Reading mutations in an antibody Fv against a DUF3253 protein

The starting design is an antibody Fv of 227 residues that sits across helices and loops of its target, a DUF3253 domain-containing protein from Alphaproteobacteria. All structures and outcomes here are computed predictions, untested by experiment.

Target sequence: MSETIEDLVFRLASERGLGKTICPTEAAKAAAEQRGEEDWHGRLSDVRAAAVRLARRGKLAVYRKGKPVDPNNFKGIYRIGLPAPDAADETEPEAEAVITDAERSDGGDD

Starting design: VH: QVQLQESGPGLVKPSQTLSLTCSFSGFSLNKYAVGVGWIRQPSGKGLEWLAHIYYGDITDYNPSLKSRLTISKDTSKNQVSLKITSVTAADTAVYFCAHRNELRLEKEYWGQGTLVTVSS VL: DIQMTQSTSSLSASVGDRVTITCRASQSIYKFLNWYQQKPGKAVKLLIYYASYLASGVPSRFSGSGSGTDYTLTISSLQQEDFATYFCQQDYLIPVTFGQGTKLEIK

Structure prediction before any mutation:
């Protein structure tokens, strides 16, 4: 099995389809199963990282309490799904500050 | 009232760098899930995707062309640029830019295209 | 890369006809399939996204269906303004790829 965890997460969300979500636990269990691992808990951080990377590309969204959240700044229980057409017109957490800081902050700590 | 307009040199000599600009209005590239892509169409042929740039400077390139492509944005000017190095006659095409919002998939807007000819 | 195949390169039809255009992906694309309309000298227009959803401002005579690898665009009653080239496009995996196009010509 050469499927990356990022590809797995995207495939599971894509199979679930528009308007529905998966939980990180089911993705972690699938990732562990593909690798012959009995303990899936160690894969939860990998799933979270994959979900965040996919969401930054607009391929998925991270949901809390049924609403999409800023993938760069969320905590707590979340779900993963395809971005919905009606999701709160242009998810309003403005991420400009994060981009601007990365582009314009001192650059010295890089 | 999203609008996009491509601009480019019209004619480029082989081995030079082709520079294209997409000027847009009606949206901002600093919003989550918003992106701009470049697609080209050689005369009488199909569409070929080149690159996308999204919020957060996330970029994706067509792997077959990646070594020659650079996509960038200037959010203060509402512009996205594409550079293609070492051009040949195979790079002759109409070049389109297109807007996409991953949270509003029902709306996608393309420019009208700009022809670039690579010729000696 | 995911290859998109439109087996018919051109169709002749009359105003009022029902027209079906097909598209096949080389692997499952999970309904990440868009349909576009292109007319000479005009901006490309999105018609259908996610296999079956009508894009904003597109007339209801257009519809899409399919899943897995096989997808269709249907025009239920062809109008004069529908003579154009139609492309399918997958957006499941990079590189984004398009079908070769189907040119719809007036009979």
């Amino acid at each position: 099995m050469s499927e990356t965890i990022e590809d797995l997460v995207f495939r599971l969300a894509s199979e679930r389809g528009l308007g529905k979500t998966i939980c990180p636990t089911e993705a972690a269990k699938a990732a562990a199963e593909q690798r012959g691992e009995e303990d899936w808990h160690g894969r939860l951080s990998d799933v979270r990282a994959a979900a965040v990377r996919l969401a930054r590309r607009g391929k998925l969204a991270v949901y809390r309490k049924g609403k999409p959240v800023d993938p760069n700044n969320f905590k707590g229980i979340y779900r993963i799904g395809l971005p919905a057409p009606d999701a709160a017109d242009e998810t309003e957490p403005e991420a400009e500050a994060v981009i601007t800081d990365a582009e314009r902050s001192d650059g010295g700590d890089d | 009232q999203v609008q996009l307009q491509e601009s480019g040199p019209g004619l480029v000599k082989p081995s030079q760098t082709l520079s294209l600009t997409c000027s847009f209005s009606g949206f901002s590239l600093n919003k989550y899930a918003v992106g701009v892509g470049w697609i080209r169409q050689p005369s009488g042929k199909g569409l070929e995707w080149l690159a996308h740039i999204y919020y957060g400077d996330i970029t994706d390139y067509n792997p077959s062309l990646k070594s020659r492509l650079t996509i960038s944005k200037d959010t203060s000017k509402n512009q996205v640029s594409l550079k293609i190095t070492s051009v040949t006659a195979a790079d002759t095409a109409v070049y389109f830019c297109a807007h996409r919002n991953e949270l509003r998939l029902e709306k996608e807007y393309w420019g009208q295209g700009t022809l670039v000819t690579v010729s000696s | 890369d995911i290859q998109m195949t439109q087996s018919t390169s051109s169709l002749s039809a009359s105003v009022g006809d029902r027209v079906t255009i097909t598209c096949r992906a080389s692997q499952s694309i999970y309904k990440f399939l868009n349909w576009y309309q292109q007319k000479p000298g005009k901006a490309v227009k999105l018609l259908i996204y996610y296999a079956s959803y009508l894009a904003s401002g597109v007339p209801s005579r257009f519809s899409g269906s399919g899943s897995g690898t096989d997808y269709t665009l249907t025009i239920s009653s062809l109008q004069q303004e529908d003579f154009a080239t139609y492309f399918c496009q997958q957006d499941y995996l990079i590189p984004v790829t398009f079908g070769q196009g189907t040119k719809l010509e007036i009979k």

Numbering runs sequentially along each chain and follows no antibody scheme. Binder residues are labelled heavy or light.

The light chain presents an aromatic surface, with Tyr30, Phe32, Tyr50, Tyr53 and Tyr92 covering a target patch that includes Phe10, Ser14, Leu18 and Leu82. The heavy chain's CDR-H2 faces a basic patch, target Arg56 and Arg57, while CDR-H3 reaches toward the target's acidic tail. Each variant is made from the best design so far, the incumbent, and compared with it.

The first variant combines heavy Tyr54Phe, heavy Tyr55Ser and light Tyr92Ser. The two heavy tyrosines graze the target around Arg56, and light Tyr92 rests on target Phe10. This interface is predicted to bind far worse. The antibody cannot be placed reliably on the target, so there are no new contacts to read, and no single mutation can be blamed.

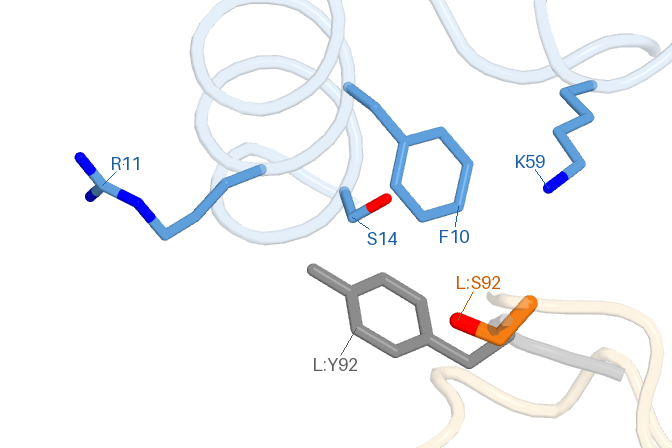
Light Tyr92Ser is shown with the old side chain in gray, the new one in orange, and target Phe10, Arg11, Ser14 and Lys59 in blue. Here and below, any dashes link polar atoms that lie close in one sampled model; some don't hold up in repeat predictions, and the text doesn't count them.

Heavy Asn101Asp puts a charge on a CDR-H3 residue that has no lasting contact with the target. The variant is modelled as about as good a binder as the incumbent, which stays. The pose shifts and heavy Arg104 meets target Ala88, but the aspartate finds no steady partner, which probably explains its lack of effect.

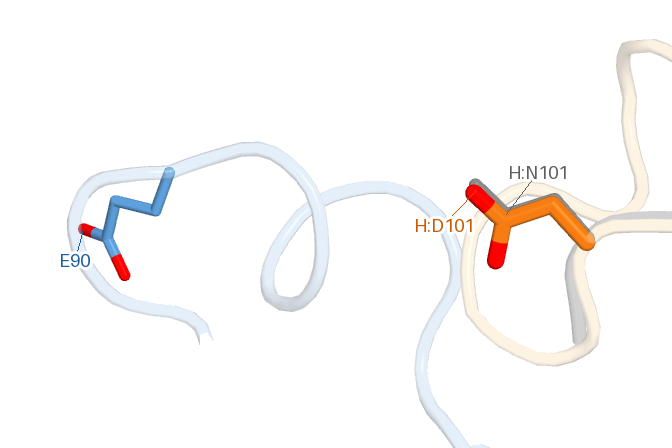
Heavy Asn101Asp is shown with target Glu90.

Light Phe32His changes a CDR-L1 ring that lies against target Phe10 and Leu82. The mutation greatly boosts predicted binding and is carried forward. Histidine keeps both contacts and adds a hydrogen bond to target Ser14, while the pose shifts and light Tyr92 gains a backbone hydrogen bond to target Lys59. The likely advantage is a ring that can both cover hydrophobic side chains and pair with a neighbouring hydroxyl.

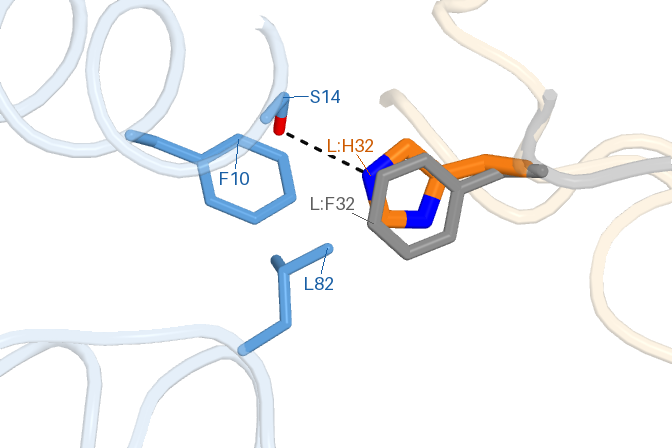
Light Phe32His is shown with target Phe10, Ser14 and Leu82.

Light Tyr92Ser, now on its own, replaces the CDR-L3 ring that rests on target Phe10. The computed interface binds worse. Serine retains the backbone hydrogen bond to target Lys59 but loses the packing on Phe10. Light Tyr30 also loses its contact with target Glu15, and light His32 its contact with target Leu82, suggesting that the ring helps seat its neighbours.

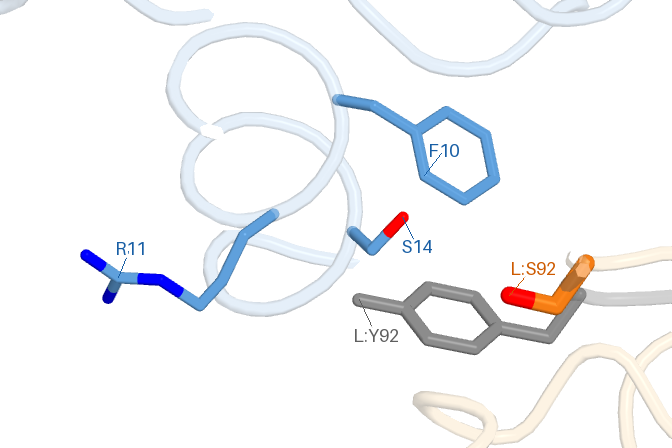
Light Tyr92Ser is shown with target Phe10, Arg11 and Ser14.

Light Tyr50Phe removes the hydroxyl from a CDR-L2 residue that lies against target Leu18 and Leu82 and hydrogen bonds to the Leu18 backbone. The variant is predicted to roughly match the incumbent and is not kept. Phenylalanine loses the hydrogen bond but holds both leucines and adds target Gly17, and the heavy chain gains some packing. The hydroxyl appears dispensable.

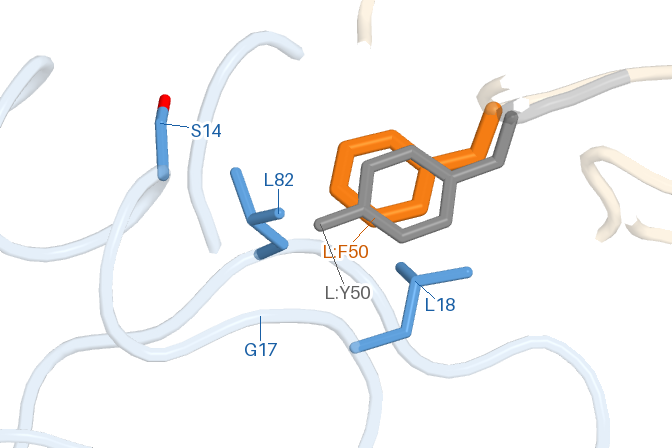
Light Tyr50Phe is shown with target Ser14, Gly17, Leu18 and Leu82.

Light Tyr50Asn exchanges the same tyrosine for a small amide. In this binder, the mutation reduces predicted binding. Asparagine still touches target Leu18 but no longer reaches Leu82, and a contact gained between light Tyr49 and target Pro85 does not compensate. Read alongside the phenylalanine variant, this suggests that the position needs a ring broad enough to span both leucines.

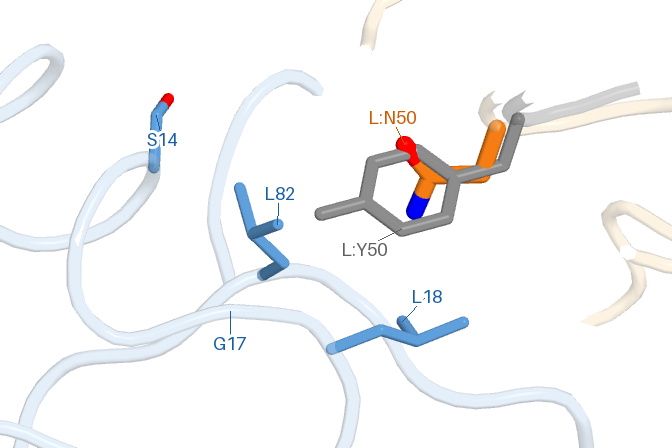
Light Tyr50Asn is shown with target Ser14, Gly17, Leu18 and Leu82.

Light Tyr30Pro alters a CDR-L1 residue lying along a target helix at Arg11, Ser14 and Glu15. The resulting interface is expected to bind far worse. Of those contacts, proline keeps only Ser14. Lost packing may contribute, but proline also restricts the backbone and lacks an amide hydrogen, so it may disturb the loop that carries light His32.

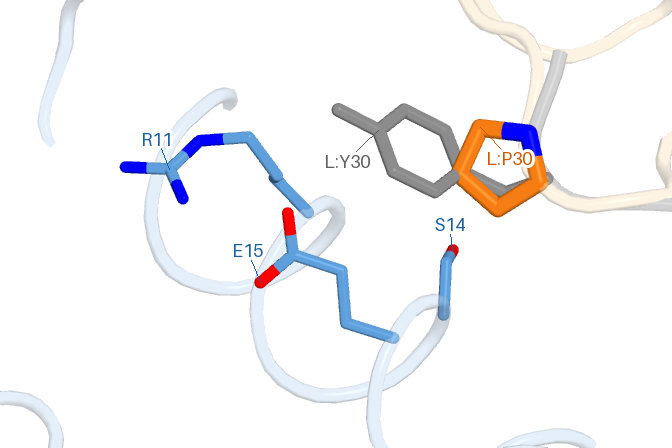
Light Tyr30Pro is shown with target Arg11, Ser14 and Glu15.

The next variant combines heavy Ile58Asp, heavy Glu102Gly and light Tyr92Ser. Heavy Ile58 leans on target Arg56 and Arg57, heavy Glu102 on target Gly58 and Pro83, and light Tyr92 on target Phe10. The variant is a better predicted binder than the incumbent, and all three mutations are carried forward.

Heavy Asp58 forms salt bridges with both arginines, while heavy Gly102 and light Ser92 only skim the target. Target Arg56 also gains packing from heavy Tyr55 and a backbone-to-backbone hydrogen bond with heavy Ala33. Charge pairing is a plausible reason for the gain, though glycine might also let the heavy chain settle closer. Neither heavy mutation is tested alone, so the credit cannot be divided.

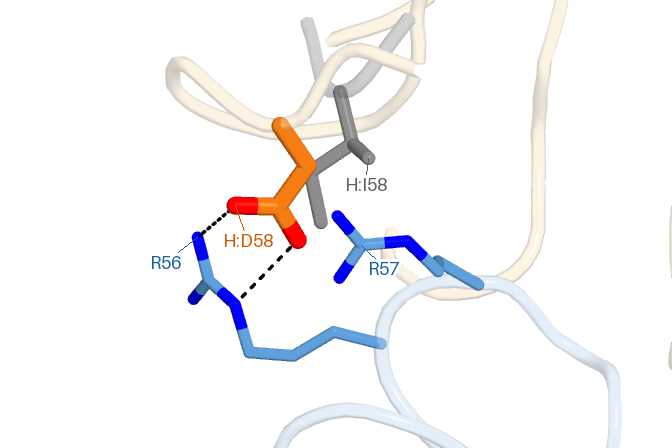
Heavy Ile58Asp is shown with target Arg56 and Arg57.

Light Tyr53Asp replaces a CDR-L2 ring that rests on target Leu18. The mutation leaves modelled binding about the same and is not kept. Aspartate makes only glancing contact with the leucine, so this ring seems to matter less than the one at light position 50.

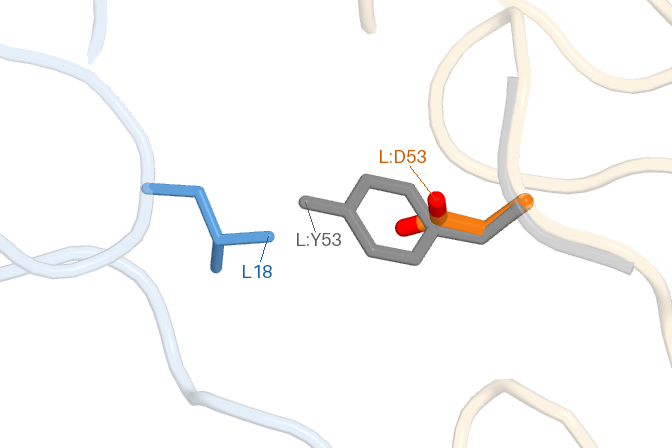
Light Tyr53Asp is shown with target Leu18.

Light Tyr30Asp puts a short acid in place of the ring on target Arg11, Ser14 and Glu15. The interface is predicted to bind about as well as before, and the incumbent stays. Aspartate touches only Ser14, just as proline does. Although the incumbent has changed between the two tests, the comparison points to backbone effects, more than lost packing, as the cost of proline.

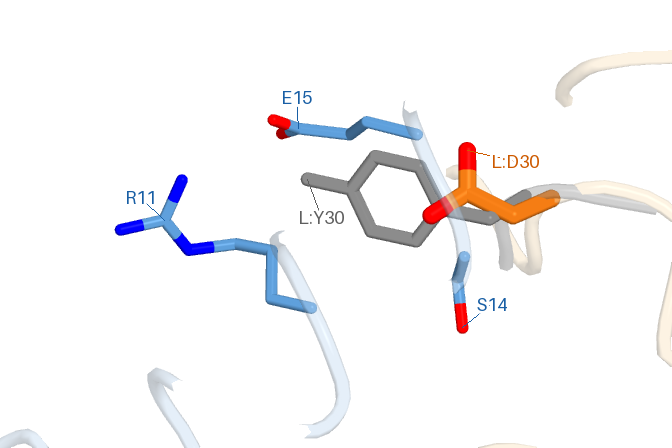
Light Tyr30Asp is shown with target Arg11, Ser14 and Glu15.

Heavy Ala33Trp enlarges a CDR-H1 residue whose backbone hydrogen bonds to that of target Arg56. The variant is computed to be a worse binder than the incumbent. Tryptophan reaches Glu92 and Pro93 in the target's tail, and the hydrogen bond disappears. Its bulk probably hinders the close approach of the two backbones, and contact with a tail that is likely flexible may offer little in return.

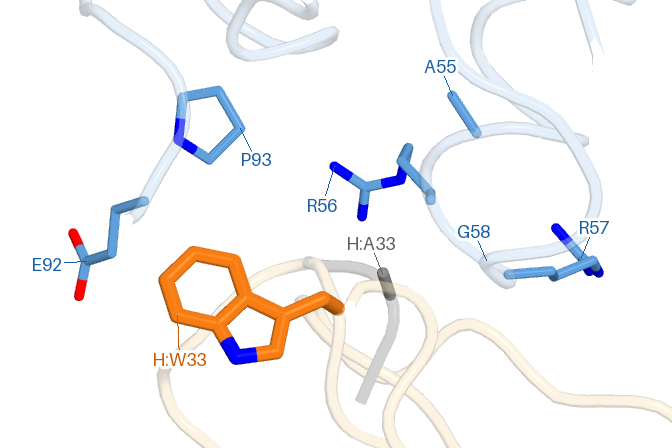
Heavy Ala33Trp is shown with target Arg56, Arg57, Glu92 and Pro93.

Light Ser92Tyr returns tyrosine to a position where serine only brushes target Phe10. This boosts predicted binding, and the variant becomes the incumbent. The ring again lies against Phe10, in agreement with the loss seen when it alone is removed. The combination that brought in heavy Asp58 and Gly102 therefore seems to have advanced despite its serine, which shows why mutations accepted together are worth testing separately.

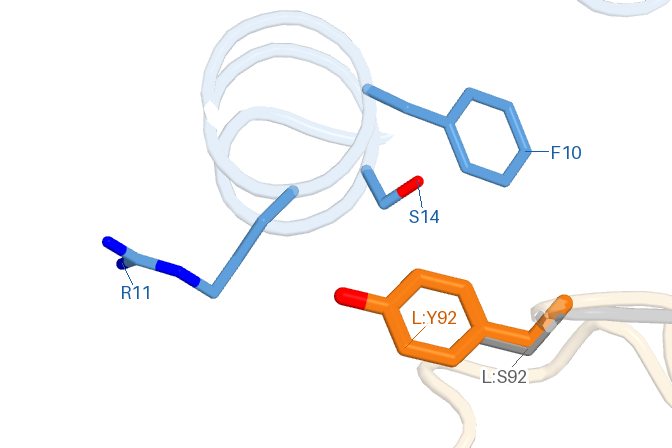
Light Ser92Tyr is shown with target Phe10, Arg11 and Ser14.

Light Tyr30Trp enlarges the ring on target Arg11, Ser14 and Glu15, where the tyrosine now also hydrogen bonds to Glu15. The modelled interface binds much the same, so tyrosine stays. Tryptophan covers Ser14 and Glu15 but gives up Arg11 and the hydrogen bond, again suggesting that the exact side-chain contacts here matter little.

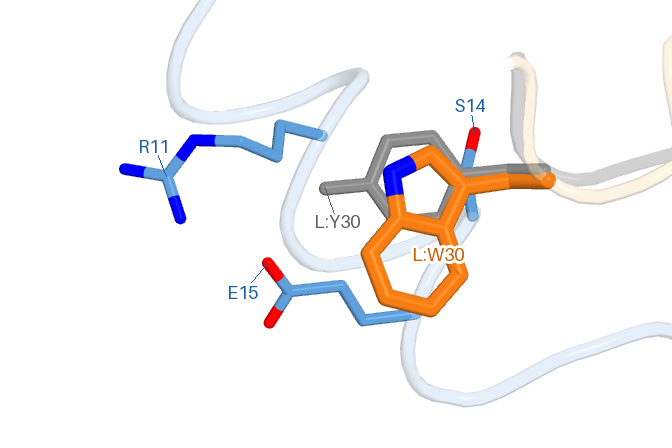
Light Tyr30Trp is shown with target Arg11, Ser14 and Glu15.

Heavy Tyr55His shrinks a CDR-H2 ring that lies against target Arg56 and Asn72. The variant is expected to bind about as well as the incumbent and is not kept. Histidine only grazes Asn72, while light Tyr92 regains its backbone hydrogen bond to target Lys59. Either the lost packing is worth little or the gain elsewhere offsets it.

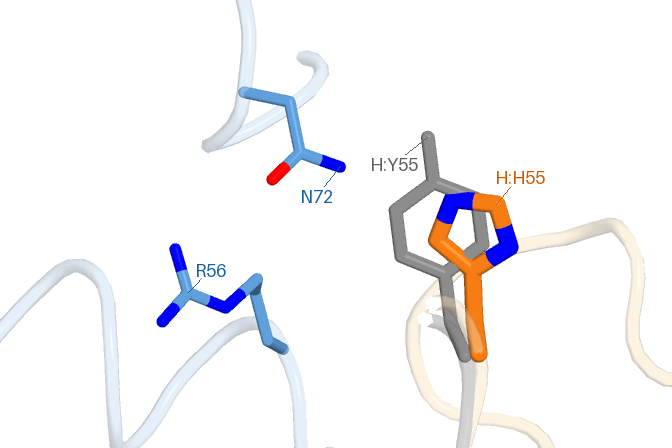
Heavy Tyr55His is shown with target Arg56 and Asn72.

Another variant joins heavy Gly56Ile, heavy Gly102Ala and light Tyr30Lys. Heavy Gly56 lightly touches target Arg56, heavy Gly102 skims target Gly58 and Pro83, and light Tyr30 lies along target Arg11, Ser14 and Glu15. Together, the mutations greatly reduce predicted binding.

Each new residue looks reasonable locally: isoleucine meets Arg56, alanine meets Gly58 and Pro83, and lysine forms a salt bridge with Glu15. Elsewhere, however, hydrogen bonds are lost from heavy Ala33 to target Arg56, and from heavy Thr59 and Arg100 to target Arg57. Replacing the glycines may crowd or reshape the heavy loops, but the variant does not isolate a cause.

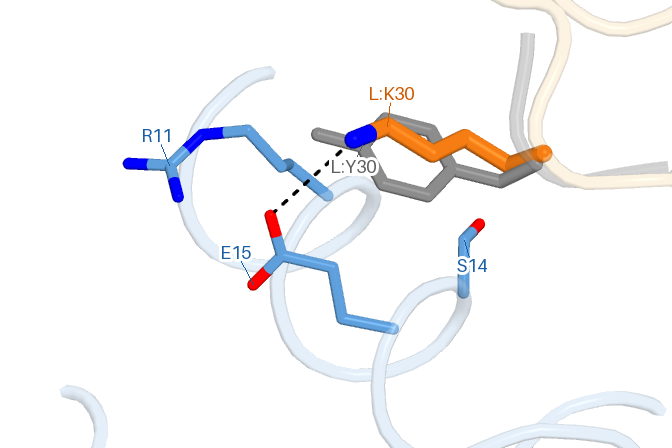
Light Tyr30Lys is shown with target Arg11, Ser14 and Glu15.

The best design overall carries light Phe32His, heavy Ile58Asp and heavy Glu102Gly, with light Tyr92 as in the starting design. It is predicted to bind far better than the start, and its interface is modelled with confidence.

Final design: VH: QVQLQESGPGLVKPSQTLSLTCSFSGFSLNKYAVGVGWIRQPSGKGLEWLAHIYYGDDTDYNPSLKSRLTISKDTSKNQVSLKITSVTAADTAVYFCAHRNGLRLEKEYWGQGTLVTVSS VL: DIQMTQSTSSLSASVGDRVTITCRASQSIYKHLNWYQQKPGKAVKLLIYYASYLASGVPSRFSGSGSGTDYTLTISSLQQEDFATYFCQQDYLIPVTFGQGTKLEIK

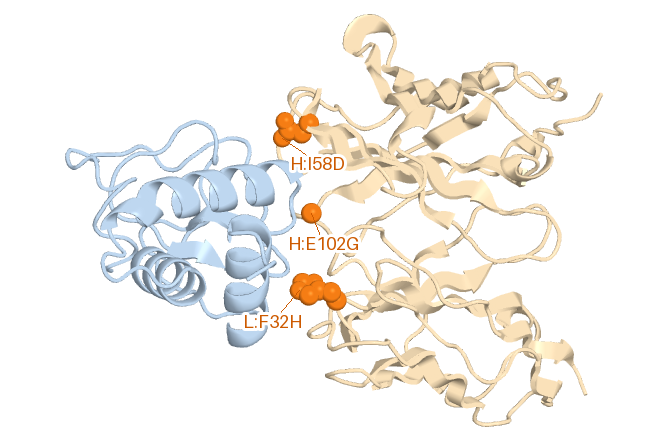
The whole final complex is shown with the target in pale blue, the binder in pale orange, and the side chains that differ from the start as orange spheres.

Against this target, the predictions favor rings on the light chain: histidine at position 32 to cover target Phe10 and Leu82 while bonding to Ser14, tyrosine at 92 against target Phe10, and tyrosine or phenylalanine at 50 across target Leu18 and Leu82. On the heavy chain, they favor Asp58 and Gly102 taken together, with Asp58 and Asp60 facing the basic patch of target Arg56 and Arg57. A small residue at heavy position 33 appears to preserve backbone hydrogen bonding to that patch.

Light positions 30 and 53 and heavy position 55 tolerate some change. The predictions disfavor small polar residues at light 50 and 92, proline at light 30 and tryptophan at heavy 33. More tentatively, they argue against added bulk at heavy 56 and 102 when it comes at the expense of the hydrogen bonds around target Arg56 and Arg57.